User: The target is the 5-methylcytosine-specific restriction enzyme subunit McrC from Prevotella sp. oral taxon 299.

Target sequence: MLLYLCYFVVSDILLTTDRGDYRMKQFSDEKMCRLYEKFIWEFYKRHYPKLNAEASQIDWNVQEDVSDMNVLPIMKTDVMLHFAYRTLIIDAKYYGKTMQNNFNKRTIHSNNLYQIQSYVYNLDKEHIGNVDGMLLYAKTQEEIVPNNQVVLNDGNTIYFRTLDLNQSFEKIKKQLDYLVIV

Starting minibinder: GNLSSPQKRLLYVIIRYFLHLVLEEVGEENPDEYLDRFETKEKMIAFGIKLAKKKKEFTPEEIVELMDEFLEEN

Expert: All structures and binding outcomes here are predictions, with no measurements behind them.

User: What does p.Tyr17Ala do to the binder?

Expert: Tyr17, in binder helix 1, lies against target Phe39, Phe43 and Phe169 and hydrogen-bonds to His47. Predicted binding is greatly reduced, so the starting design remains the baseline. No reliable pose emerges, probably because a methyl group cannot fill the space among those aromatic rings.

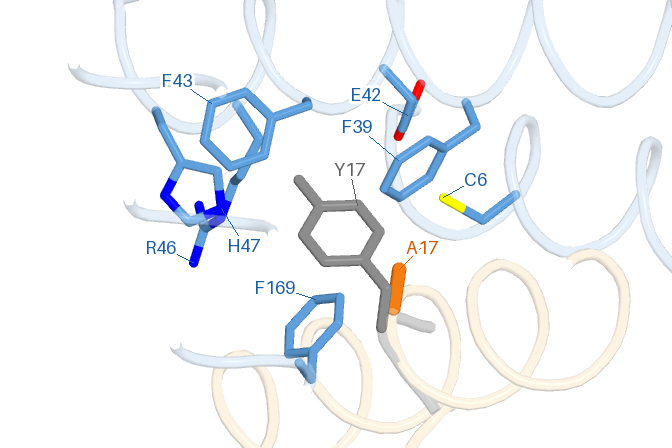
The p.Tyr17Ala site, with the old side chain gray, the new one orange, and target residues including Phe39, Phe43 and His47 blue. Only one of the repeated predictions is pictured each time, with dashes for its possible hydrogen bonds; the text follows the consensus of the predictions, so the two can differ.

User: What about p.Glu25Phe?

Expert: Binder Glu25, further along helix 1, has no stable target partner. Predicted binding is essentially unchanged, and the baseline stays. The ring finds no partner either, while binder Leu3 and Leu11 lose contact with target Phe27.

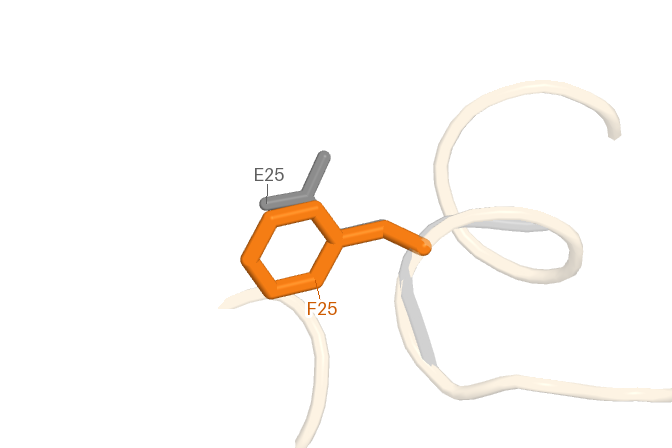
The p.Glu25Phe site, with no target residue near enough to draw.

User: And p.Pro6Val, p.Gln7Leu and p.Ile14Leu together?

Expert: In binder helix 1, Pro6 touches target Thr140, Gln7 hydrogen-bonds to the backbone of target Phe27, and Ile14 meets target Leu35 and Phe39. The variant is far inferior by the score and is dropped. Its placement is uncertain. Leucine cannot make glutamine's hydrogen bond, though any of the substitutions could be responsible.

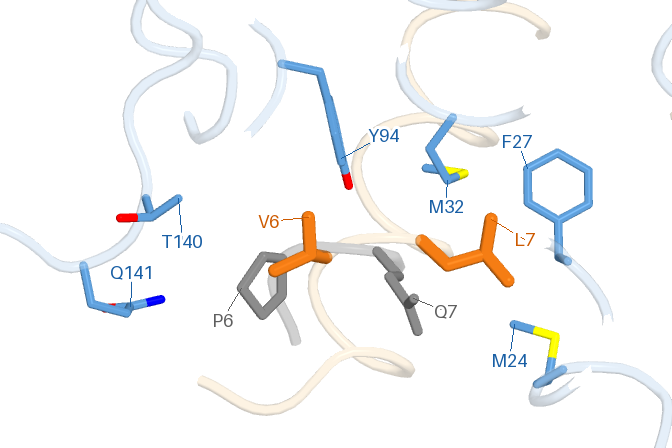
Substitutions p.Gln7Leu and p.Pro6Val near target Phe27, Met32 and Thr140.

User: How do p.Gln7Met, p.Val13Met and p.Glu57Pro fare?

Expert: Binder Gln7 contacts target Phe27 and Met32, Val13 meets target Phe39 and Ile172, and loop residue Glu57 touches target Tyr4 and Phe8. Predicted binding is sharply reduced, leaving the baseline in place. Without a dependable pose, a lost hydrogen bond, crowding and loop strain are only possibilities.

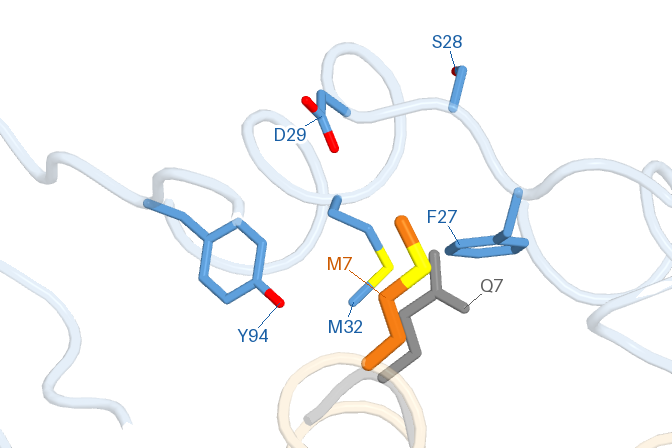
Substitution p.Gln7Met beside target Phe27, Ser28 and Met32.

User: What happens with p.Tyr17Phe, p.Leu21Ile, p.Glu25Asp and p.Lys55Gly?

Expert: Binder Tyr17 sits in the target's aromatic cluster, and Leu21 touches target Leu3 and Arg46. Binder Glu25 and loop residue Lys55 lack lasting contacts. Predicted binding is improved, and this becomes the baseline.

In a shifted pose, Phe17 loses target His47 but keeps the phenylalanines and adds target Met1 and Glu42. Ile21 rests against target Arg46, Asp25 forms a salt bridge with it, and Gly55 stays free. The charge pair may help, but its contribution is not isolated.

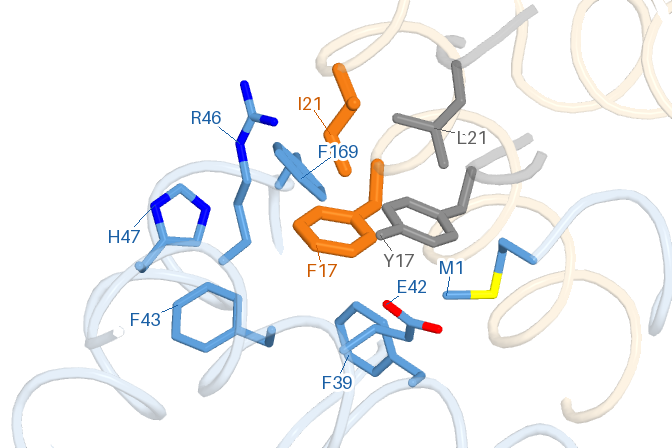
Substitutions p.Tyr17Phe and p.Leu21Ile near target Phe39, Phe43 and Arg46.

User: What does p.Leu10Val do on that baseline?

Expert: Leu10, in binder helix 1, nestles among target Met32, Tyr36, Tyr94 and Leu165. By the score, the variant is far inferior, so leucine stays. Valine loses target Tyr36 and Leu165, suggesting it is too short for this hydrophobic pocket.

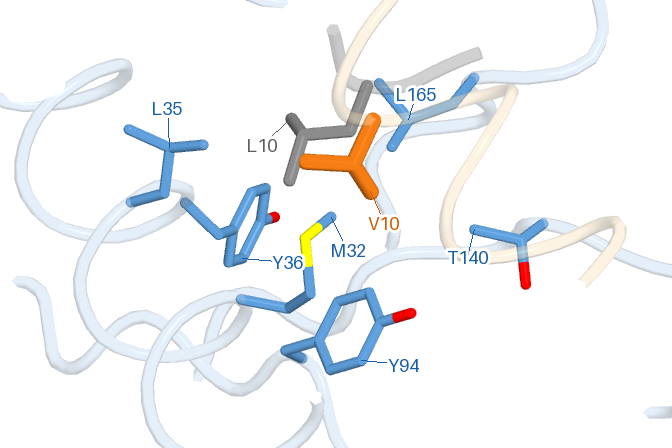
Substitution p.Leu10Val among target Met32, Tyr36, Tyr94 and Leu165.

User: How about p.Pro6Phe, p.Arg9Tyr, p.Leu10Trp and p.Ile21Glu?

Expert: Binder Pro6 touches target Thr140, whose backbone accepts a hydrogen bond from binder Arg9. Leu10 fills its pocket, and Ile21 meets target Arg46. Predicted binding is heavily reduced, and the set is discarded. No convincing pose is found. Tryptophan may overfill the pocket, but the other substitutions cloud the cause.

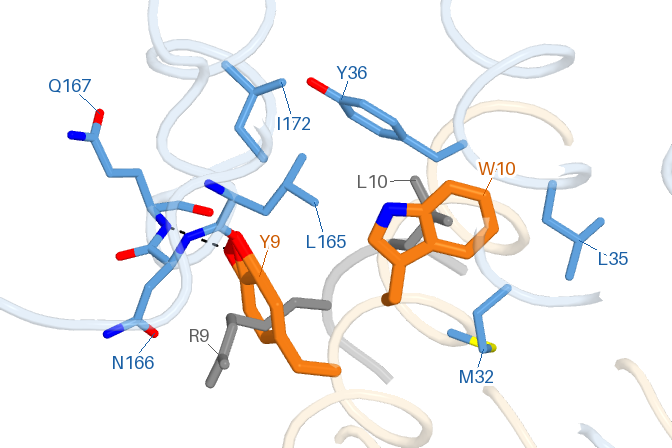
Substitutions p.Leu10Trp and p.Arg9Tyr near target Tyr36, Leu165 and Asn166.

User: And p.Ile14Val alone?

Expert: Binder Ile14 now touches target Met1, Leu35 and Phe39. This variant is superior by the score and becomes the baseline. Val14 keeps the latter two and trades Met1 for target Leu2 and Cys6. The pose shifts, bringing binder Leu10 against target Leu35, so the smaller side chain may let the helix settle more favorably.

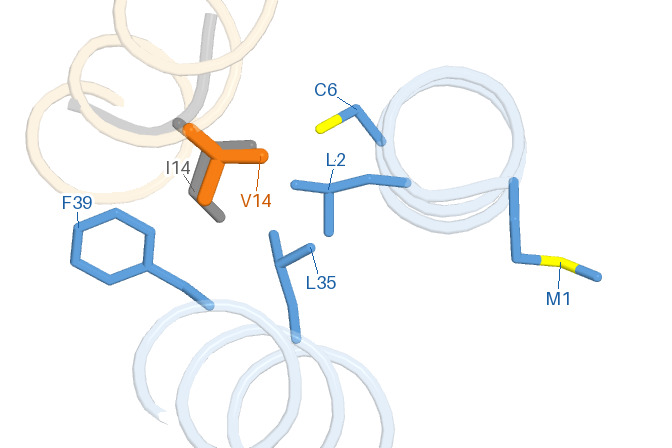
Substitution p.Ile14Val beside target Cys6, Leu35 and Phe39.

User: What comes of p.Arg9His, p.Val14Thr and p.Glu24Phe?

Expert: Along binder helix 1, Arg9 touches target Leu165 and Asn166, Val14 occupies its hydrophobic patch, and Glu24 forms a salt bridge with target Arg46. Predicted binding is much reduced, and the baseline holds. His9 hydrogen-bonds to the target backbone, but Thr14 loses target Phe39 and Phe24 has no steady partner. A hydroxyl in oily surroundings and the missing salt bridge are both plausible costs.

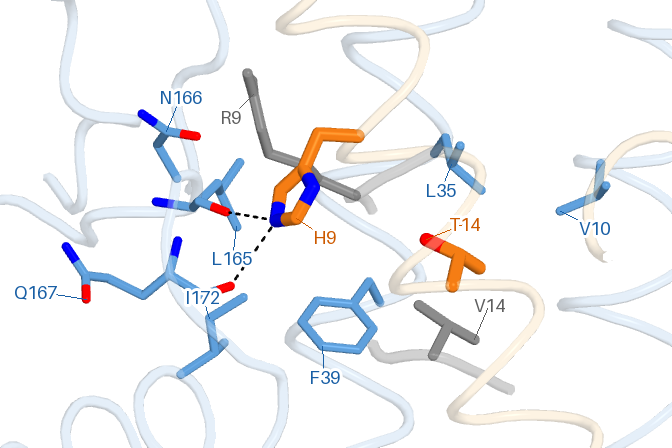
Substitutions p.Val14Thr and p.Arg9His near target Leu35, Phe39 and Leu165.

User: What about p.Gly48Ala?

Expert: Gly48, in binder helix 3, only grazes target Leu3. The variant is about level by the score and is not kept. Alanine merely brushes target Leu14, apparently adding little packing.

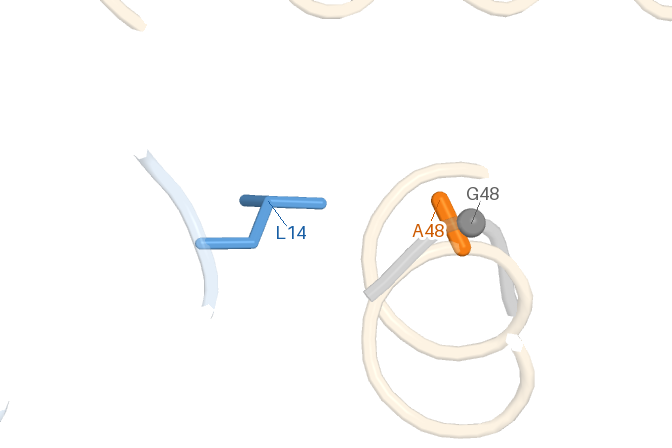
Substitution p.Gly48Ala beside target Leu14.

User: How do p.Arg16Tyr, p.Phe18Leu and p.Asp32Tyr compare?

Expert: In binder helix 1, Arg16 touches target Phe169 and Phe18 touches target Leu3. Asp32, in helix 2, just reaches target Phe169. With predicted binding improved, this is the new baseline.

The binder repositions, with Tyr16 against target Phe169, Leu18 against target Cys6 and Tyr7, and Tyr32 against target Glu170. Added ring packing or a better fit for leucine could explain the gain.

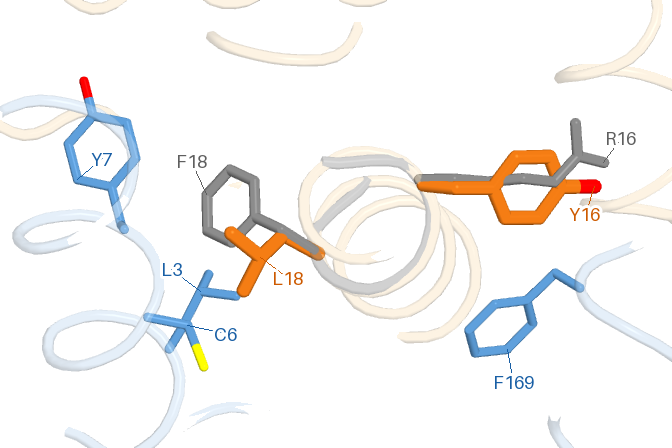
Substitutions p.Phe18Leu and p.Arg16Tyr near target Cys6, Tyr7 and Phe169.

User: And p.Val14Leu, p.Tyr32Gln and p.Ala52Trp?

Expert: Binder Val14 meets target Leu35 and Phe39, Tyr32 meets target Glu170, and Ala52, in helix 3, meets target Ser11 and Leu15. The combination is far inferior by the score and is set aside. Leu14 keeps the same partners, Gln32 nearly loses contact, and Trp52 lies against target Cys6 and Val10 instead. Extra bulk at binder position 14 or 52 may drive the accompanying shift in pose.

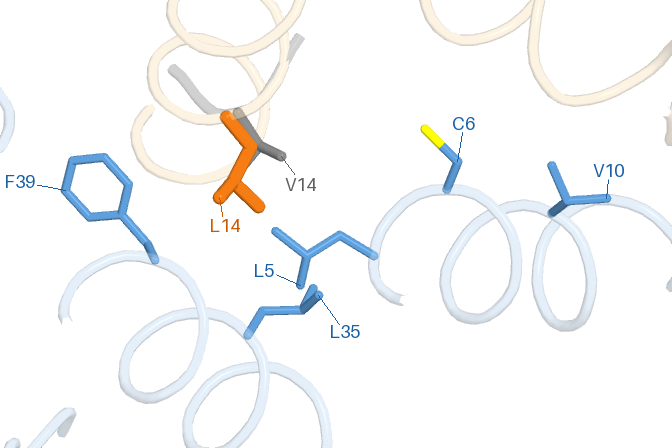
Substitution p.Val14Leu near target Val10, Leu35 and Phe39.

User: What follows from p.Leu10Phe, p.Leu18Met and p.Leu51Ile?

Expert: Binder Leu10 fills the pocket around target Tyr36, Leu18 touches target Cys6 and Tyr7, and Leu51, in helix 3, has no regular partner. Predicted binding is reduced, so the baseline stands. Phe10 adds target Phe39, Met18 adds target Val10, and Ile51 skims target Tyr7. These gains do not explain the result, though binder Pro6 does lose a backbone hydrogen bond to target Tyr94.

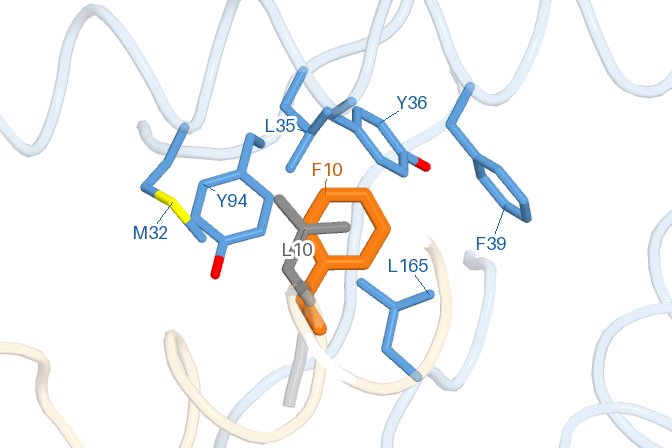
Substitution p.Leu10Phe among target Tyr36, Phe39 and Tyr94.

User: What does p.Phe17Leu do?

Expert: Binder Phe17 contacts target Phe39, Glu42, Phe43 and Phe169. Predicted binding is greatly reduced, and phenylalanine stays. Leucine reaches the same residues in a shifted pose, so the contacts alone give no explanation. A flat ring may fit this cluster more closely.

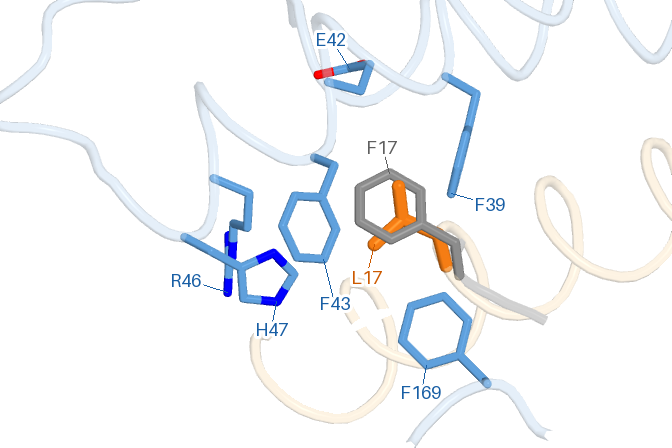
Substitution p.Phe17Leu among target Phe39, Phe43 and Phe169.

User: And p.Phe17Ile?

Expert: This replaces the same binder ring in the target's aromatic cluster. The variant is far inferior to the baseline by the score and is dropped. Ile17 loses target Glu42 and Phe43, and binder Leu10 loses target Leu165 as the pose moves. Hydrophobicity alone seems insufficient here.

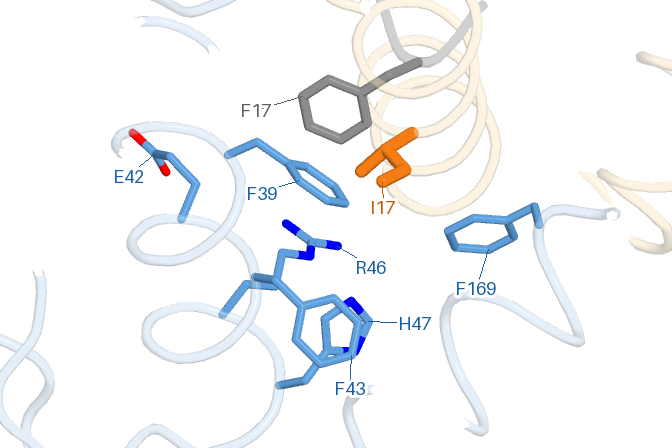
Substitution p.Phe17Ile near target Phe39, Glu42 and Phe43.

User: Which design is best overall?

Expert: The current baseline, whose predicted binding is greatly improved over the start, with a confidently modelled interface. It carries p.Ile14Val, p.Arg16Tyr, p.Tyr17Phe, p.Phe18Leu, p.Leu21Ile, p.Glu25Asp, p.Asp32Tyr and p.Lys55Gly.

Final sequence: GNLSSPQKRLLYVVIYFLLHIVLEDVGEENPYEYLDRFETKEKMIAFGIKLAKKGKEFTPEEIVELMDEFLEEN

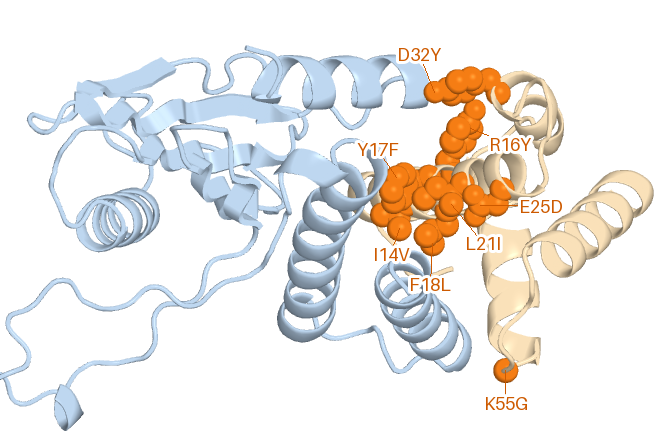
The final complex, with the target pale blue, the binder pale orange and substituted side chains as orange spheres.

User: What does this target want from a binder?

Expert: The predictions favor a closely fitted hydrophobic face on binder helix 1. Single substitutions give the clearest support to leucine at 10, in the pocket around target Tyr36 and Leu165; valine at 14, against target Leu35 and Phe39; and an aromatic ring at 17, among target Phe39, Phe43 and Phe169.

Less certain, because they rest on combined substitutions, are acidic binder residues at 24 and 25 facing target Arg46, leucine at 18, isoleucine at 21, and tyrosines at 16 and 32 beside target Phe169 and Glu170.

The predictions argue against shortening binder Leu10 or removing the ring at 17. Aromatics at 10, leucine or threonine at 14, and replacements for binder Gln7 also merit caution, although they appear only in combinations.